# Reshaping a helical minibinder against a bacterial hydrolase

The starting design is an 85-residue helical minibinder directed at a bacterial L-2-amino-thiazoline-4-carboxylic acid hydrolase. All structures and effects on binding described here are computed, not measured, and may be mistaken.

Target sequence: MTMLGNLNTILPEPVSDENEEVILDLLKRKVKGAAEIAVLLLNAMEERFGPEAREVVRQMGAGRSPTPRENAGEPESDLQEFCAQMEKNAAGSHTLERVTDEPDRIGYLFTRCLWAEAFLELGERELGLVMCASDKPTIKSHNPRLGFARTKMIMNGDDACDHVFFVEK

Starting binder: MSESDLEIYRNALEAIFASKALPNGNPEAARRFREAYDELIQMFEDDPDAEPTEEFLKALEAMEEQLEEFERELALEAELEEEER

In silico complex, binder last:
Amino acid sequence: MTMLGNLNTILPEPVSDENEEVILDLLKRKVKGAAEIAVLLLNAMEERFGPEAREVVRQMGAGRSPTPRENAGEPESDLQEFCAQMEKNAAGSHTLERVTDEPDRIGYLFTRCLWAEAFLELGERELGLVMCASDKPTIKSHNPRLGFARTKMIMNGDDACDHVFFVEK
Amino acid sequence: MSESDLEIYRNALEAIFASKALPNGNPEAARRFREAYDELIQMFEDDPDAEPTEEFLKALEAMEEQLEEFERELALEAELEEEER
Repeated sequence: MTMLGNLNTILPEPVSDENEEVILDLLKRKVKGAAEIAVLLLNAMEERFGPEAREVVRQMGAGRSPTPRENAGEPESDLQEFCAQMEKNAAGSHTLERVTDEPDRIGYLFTRCLWAEAFLELGERELGLVMCASDKPTIKSHNPRLGFARTKMIMNGDDACDHVFFVEK
Repeated sequence: MSESDLEIYRNALEAIFASKALPNGNPEAARRFREAYDELIQMFEDDPDAEPTEEFLKALEAMEEQLEEFERELALEAELEEEER
């Protein structure tokens, strides 16, 4: 499935293939713009606070405790709800497809990530990894009985991300 | 200089990262981004001796531009919903 194909799953009306290059260019610009703002802020932090600014940012990725939402429900229902919403949120910046689909386990293959492309082009792979590290706390905040695993990351030079969301025992 | 100022910068980075999970034109993403922007501005307005760096001012300009685009998109969507009533 292409990125336009994923995007068309969430639009009221599909965009034709002849507009794919223009649409992709607009999506790339939007993602890169946000990534550039993150880099500018990090640079400003470093100028003002010195090298410990990068340590603070690294801690955002490594040690953040999730804050569960107040109304966590049944884990399998919450898993399905989380993954459906994640697919919608990712459609404008990722190419992904569901490769495992069980009541308590949903696996994805991401073959393109515009965020990874942006941070790598900016030479800020480590800042991009901080953003990727939010994936696990995010599902834990949705329901603490849910888990997340991956073994491949585009941001690290792999050809895909192999995200798996599941109900923990 | 205080640890609370460093926290304001950290929160702004989190707001940018949170936009990854939200579609463009989402009111919640725009609200979080606006709040982060206002906090960065307020941080320097509260300190009359502060001199923001050129990099900080560039960050604010870029944030303001993206906020104006977000808010324009939301206003347009509201107009379209009004016309359908």

The binder's first helix lies along a largely hydrophobic surface. Its Leu6 and Tyr9 meet the target's Phe49, its Leu13 rests on the target's Leu41 and Met60, and its Phe17 and Lys20 reach the target's Met131. The third helix runs beside the target's Ile37, Leu40 and Ala44. Each variant adds binder mutations to the parent sequence, the best design up to that point, and is compared with it.

## The helical face and its edges

The first variant changes arginine 10 to glutamate, glutamate 55 to alanine and alanine 59 to leucine. It ranks better and becomes the parent sequence. Position 55 gives up a hydrogen bond to the target's Asn43, but it no longer holds a negative charge near the target's Glu47, and its backbone now bonds to that residue. Leu59 offers more hydrophobic surface than alanine to the target's Leu40 and Leu41, while Glu10 keeps the contact with the target's Met60. Less repulsion and fuller packing are plausible causes, though the mutations cannot be judged separately.

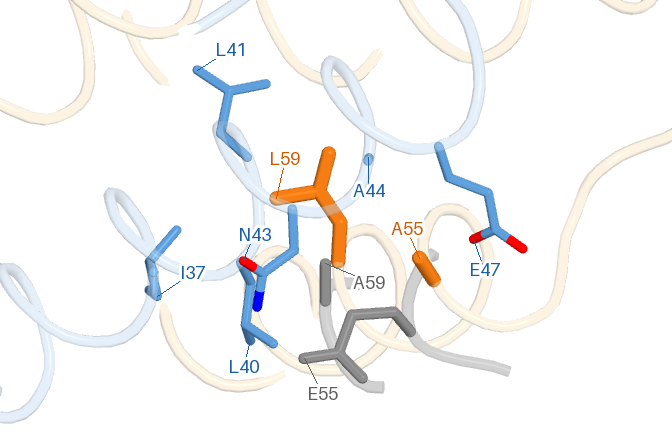
Glutamate 55 to alanine and alanine 59 to leucine near the target's Leu40, Leu41 and Glu47, with old side chains gray, new ones orange and target residues blue. Dashes in these pictures mark polar contacts in a single prediction; the discussion ignores those that don't recur across predictions.

Alanine 12 to glutamate, with phenylalanine 44 to tyrosine, ranks far worse. The binder shifts, and position 12 leaves the target's Leu41, although Tyr44 finds the target's Phe49. A likely explanation is that a carboxylate is poorly accommodated where a methyl group lay against leucine.

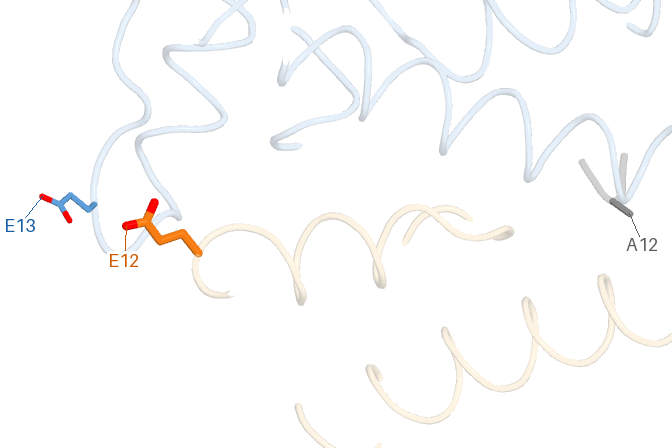
Alanine 12 to glutamate, with the old binder laid onto the new pose and the target's Glu13 drawn.

Changing leucine 22 to phenylalanine and phenylalanine 44 to leucine leaves the ranking about level, so the parent sequence stays. Both original side chains only graze the target. The new ring at 22 reaches the target's Leu7, but Leu44 makes no lasting contact and the binder's Ala55 loses its hold on the target's Glu47.

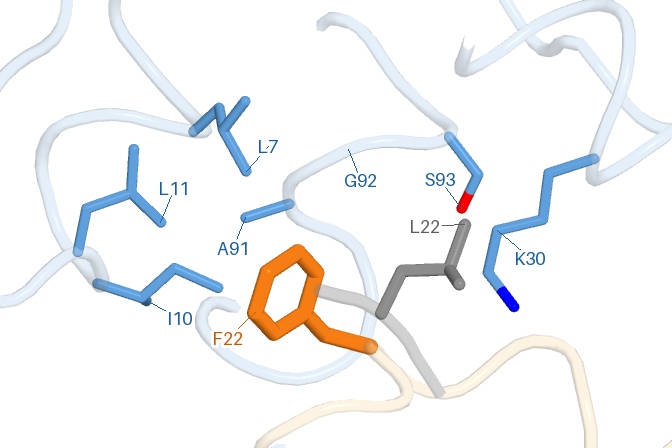
Leucine 22 to phenylalanine near the target's Leu7, Ile10 and Lys30.

Isoleucine 16 to alanine, with aspartate 47 to glutamate, also ranks about the same and is not retained. The shorter side chain at 16 surrenders most of its packing against the target's Ile37, Ala38 and Leu41, while the binder's new Glu47 forms a salt bridge with the target's Arg48. Loss and gain may cancel.

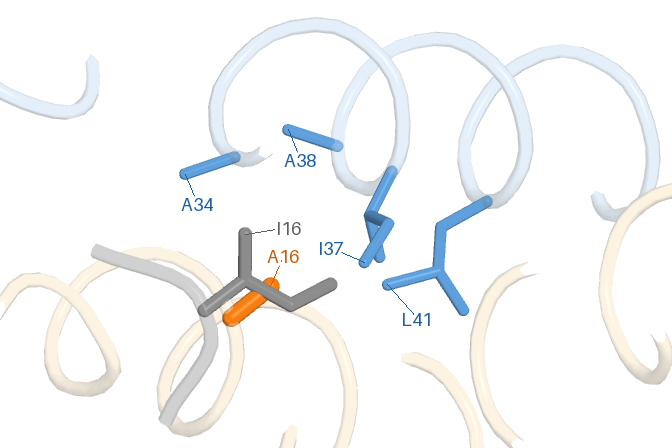
Isoleucine 16 to alanine beside the target's Ile37, Ala38 and Leu41.

## Along the first helix and across to the third

Tyrosine 9 to lysine, with glutamate 10 to valine, is strongly disfavored by the calculation. No reliable pose emerges, so the new contacts are unknown. In the parent sequence, Tyr9 covers the target's Leu41, Met45 and Phe49, and placing a charge on that nonpolar patch is the likelier source of trouble.

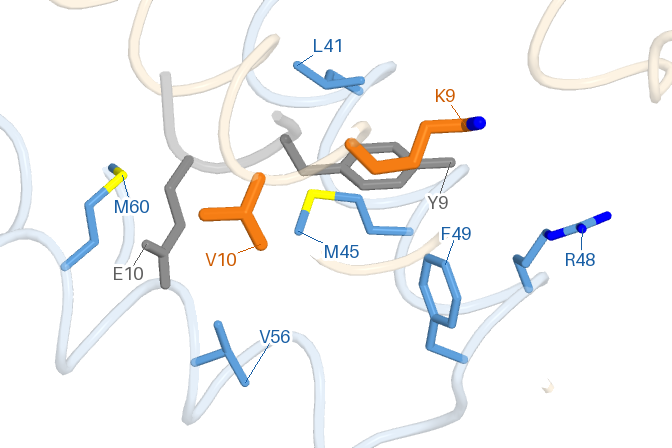
Tyrosine 9 to lysine and glutamate 10 to valine, with the target's Leu41, Met45, Phe49 and Met60.

Phenylalanine 17 to leucine, with lysine 20 to leucine, ranks better, and both mutations are carried forward. Leu17 keeps the contacts with the target's Val130 and Met131 but lets go of its Phe119. Leu20 stays against the target's Trp115 and adds its Ala34. Uncharged side chains of moderate size may fit this hydrophobic region more comfortably.

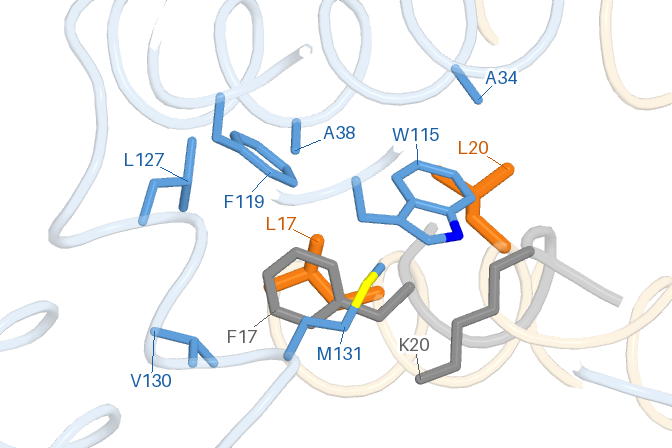
Phenylalanine 17 to leucine and lysine 20 to leucine near the target's Ala34, Trp115, Val130 and Met131.

The calculation is essentially indifferent to serine 2 to proline with methionine 43 to threonine, and neither is kept. Before and after, position 2 only brushes the target's Phe49 and position 43 its Arg48, which probably leaves little to gain or lose.

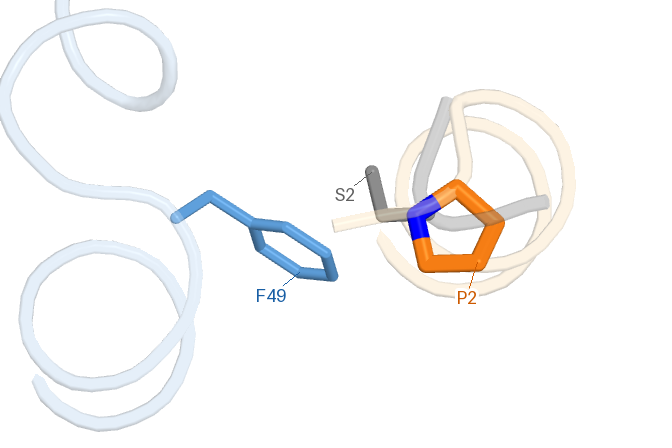
Serine 2 to proline beside the target's Phe49.

A variant with leucine 6 to aspartate and leucine 59 to methionine ranks far worse. The model cannot place it with confidence. Leu6 lies against the target's Phe49, Glu52 and Val56, where aspartate would remove hydrophobic surface and could be repelled by the glutamate. Flexible methionine may also fit the target's Leu40 and Leu41 less well than leucine does.

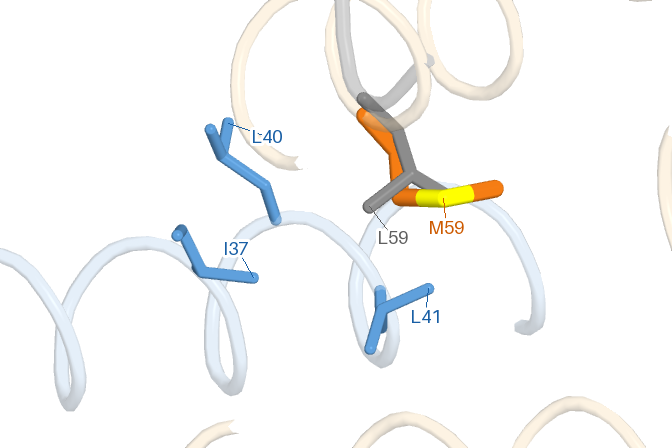
Leucine 59 to methionine, with the target's Ile37, Leu40 and Leu41.

Leucine 20 to isoleucine, with alanine 55 to serine, makes no appreciable difference to the ranking and is set aside. Ile20 picks up the target's Met131 as the binder's Leu17 loses it. Ser55 forms a hydrogen bond with the target's Glu47, but such a bond at the rim competes with water and may be worth little.

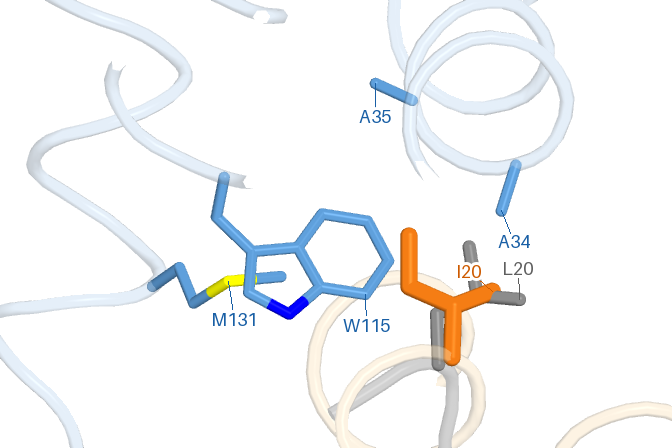
Leucine 20 to isoleucine near the target's Ala34, Trp115 and Met131.

## The amino-terminal region

With leucine 6 to isoleucine and glutamate 73 to serine, the variant ranks alongside the parent sequence, which stays in place. Isoleucine meets the same target residues as leucine, namely Phe49, Glu52 and Val56. Position 73 has no stable contact in either form.

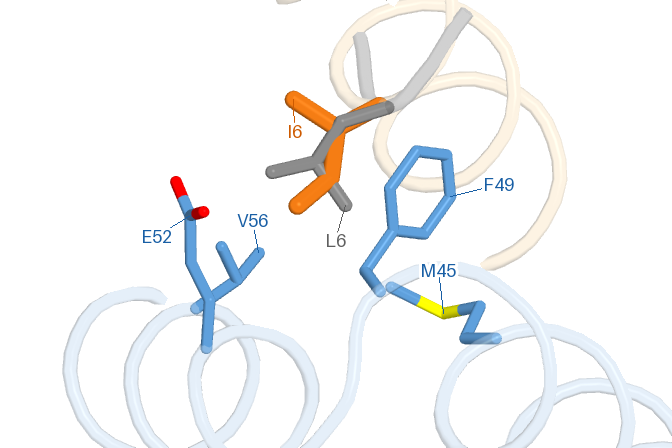
Leucine 6 to isoleucine beside the target's Phe49, Glu52 and Val56.

Leucine 6 to lysine, tyrosine 9 to leucine and glutamate 10 to arginine together are neither favored nor disfavored, and are not adopted. Lys6 forms a salt bridge with the target's Glu52, while Leu9 trades the target's Arg48 and Phe49 for its Ala53 and Val56. Salt bridges disappear between binder position 10 and the target's Arg64, and between the binder's Asp5 and the target's Arg48. The result suggests that position 9 can do without a ring if it remains hydrophobic.

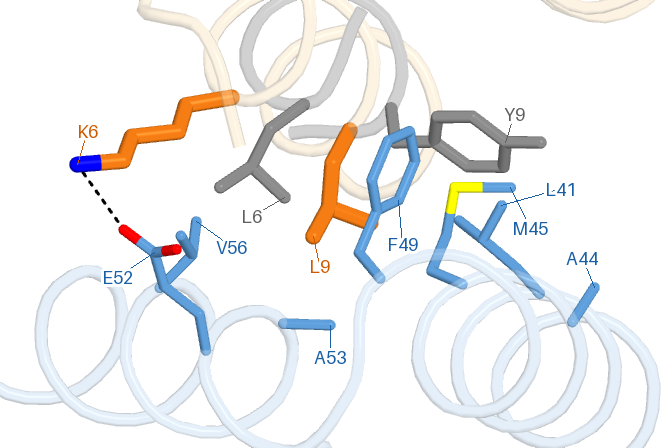
Tyrosine 9 to leucine and leucine 6 to lysine, with the target's Leu41, Met45, Glu52 and Val56.

Tyrosine 9 to phenylalanine, with leucine 20 to alanine, is favored by the calculation and gives a new parent sequence. Phe9 keeps the target's Leu41 and Met45 and moves from its Arg48 and Phe49 to its Ala53 and Val56. The binder's Met1 settles against the target's Phe49 and Glu52, and Ala20 still touches the target's Trp115. Without a hydroxyl, the ring may be easier to bury. However, Leu9 made the same contacts in a variant that did not improve, so contacts alone do not explain the gain.

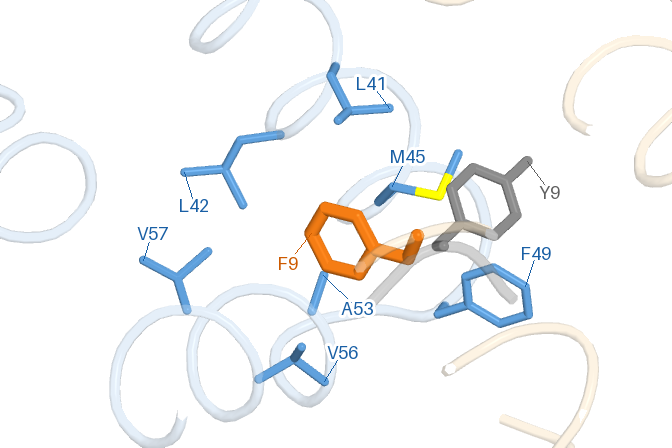
Tyrosine 9 to phenylalanine among the target's Leu41, Met45, Ala53 and Val56.

## The third helix and the flanks of the first

Combining leucine 6 to phenylalanine, leucine 17 to phenylalanine and leucine 59 to glutamine ranks far worse. Phe6 retains the target's Val56, and Phe17 adds its Trp115. Gln59 hydrogen-bonds to the backbone of the target's Ala44 but abandons its Leu41, as do the binder's Ala12 and Ile16. Poorer coverage of that leucine may outweigh the new contacts.

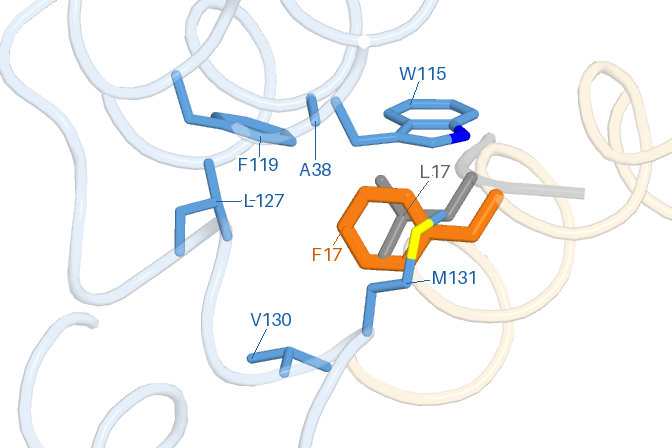
Leucine 17 to phenylalanine near the target's Trp115, Phe119, Val130 and Met131.

The calculation strongly disfavors methionine 1 to threonine with serine 19 to tyrosine and leucine 59 to isoleucine. Thr1 loses the contacts that methionine made with the target's Phe49, Glu52 and Val56, and Tyr19 merely skims the target's Lys30. Ile59 keeps the target's Leu40 and Leu41 and adds its Ile37, yet the binder's Ala12 and Leu13 come away from Leu41. Either the detached terminus or this looser packing could be responsible.

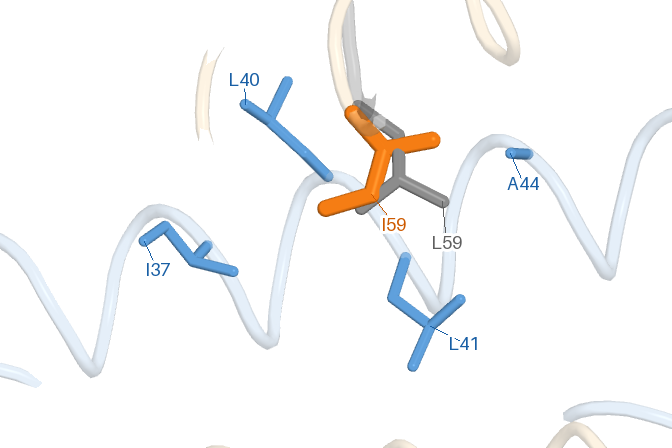
Leucine 59 to isoleucine beside the target's Ile37, Leu40 and Leu41.

Leucine 6 to asparagine, asparagine 24 to valine and alanine 55 to leucine leave the ranking roughly unchanged and are not kept. Asn6 still touches the target's Val56, and Val24 replaces a hydrogen bond to the target's Lys30 with nonpolar contact. Leu55 extends from the target's Ala44 to its Asn43 and Glu47, polar partners that probably reward a leucine very little.

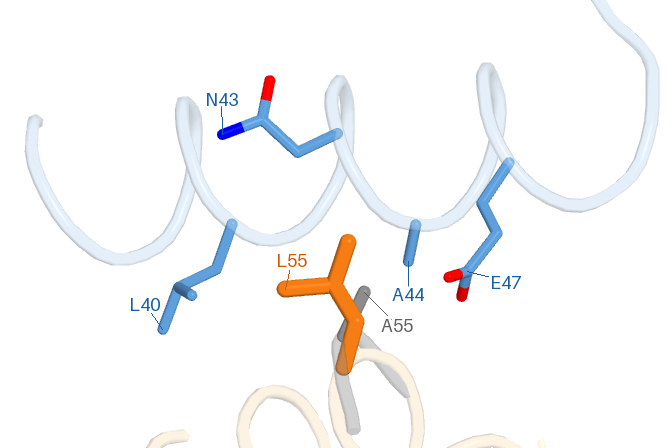
Alanine 55 to leucine near the target's Asn43, Ala44 and Glu47.

## The resulting interface

The best design overall carries Phe9, Glu10, Leu17, Ala20, Ala55 and Leu59. It ranks far better than the starting design, and its interface is predicted with confidence.

Final binder: MSESDLEIFENALEAILASAALPNGNPEAARRFREAYDELIQMFEDDPDAEPTEAFLKLLEAMEEQLEEFERELALEAELEEEER

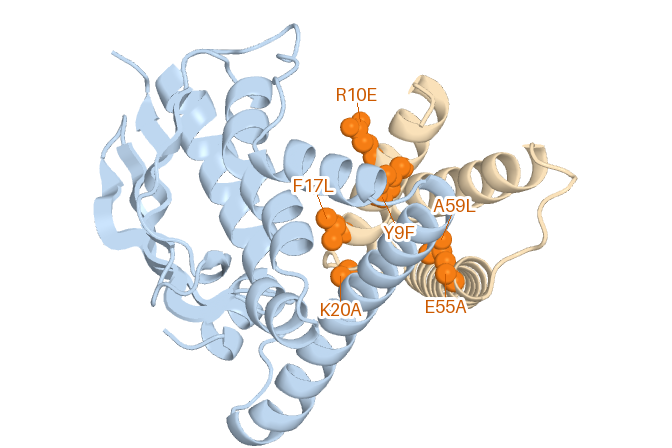
The final complex, with the target pale blue, the binder pale orange and side chains that differ from the start as orange spheres.

The predictions favor a binder that covers the target's Leu41 and the surrounding hydrophobic surface. Binder positions 9, 12, 13, 16 and 59 share that task, with phenylalanine at 9, a small alanine at 12 and branched aliphatic residues at the others. Leucine is the safest choice at 59, since methionine, glutamine and isoleucine each appear in a far worse variant, always alongside other mutations.

Toward the target's Trp115, Val130 and Met131, the calculation favors leucine at 17 and an uncharged residue at 20, where alanine suffices. At the opposite end, Met1 against the target's Phe49 seems worth keeping, while position 6 accepts isoleucine, lysine or asparagine in the combinations tried. The best design also keeps the salt bridge from its Glu14 to the target's Arg64, and has a neutral residue at 55 beside the target's Glu47.

The predictions argue against lysine at 9, glutamate at 12 and aspartate at 6, although none was tested alone. Extra contacts at the rim bring no clear predicted benefit, and they do not appear to compensate for uncovering the hydrophobic center.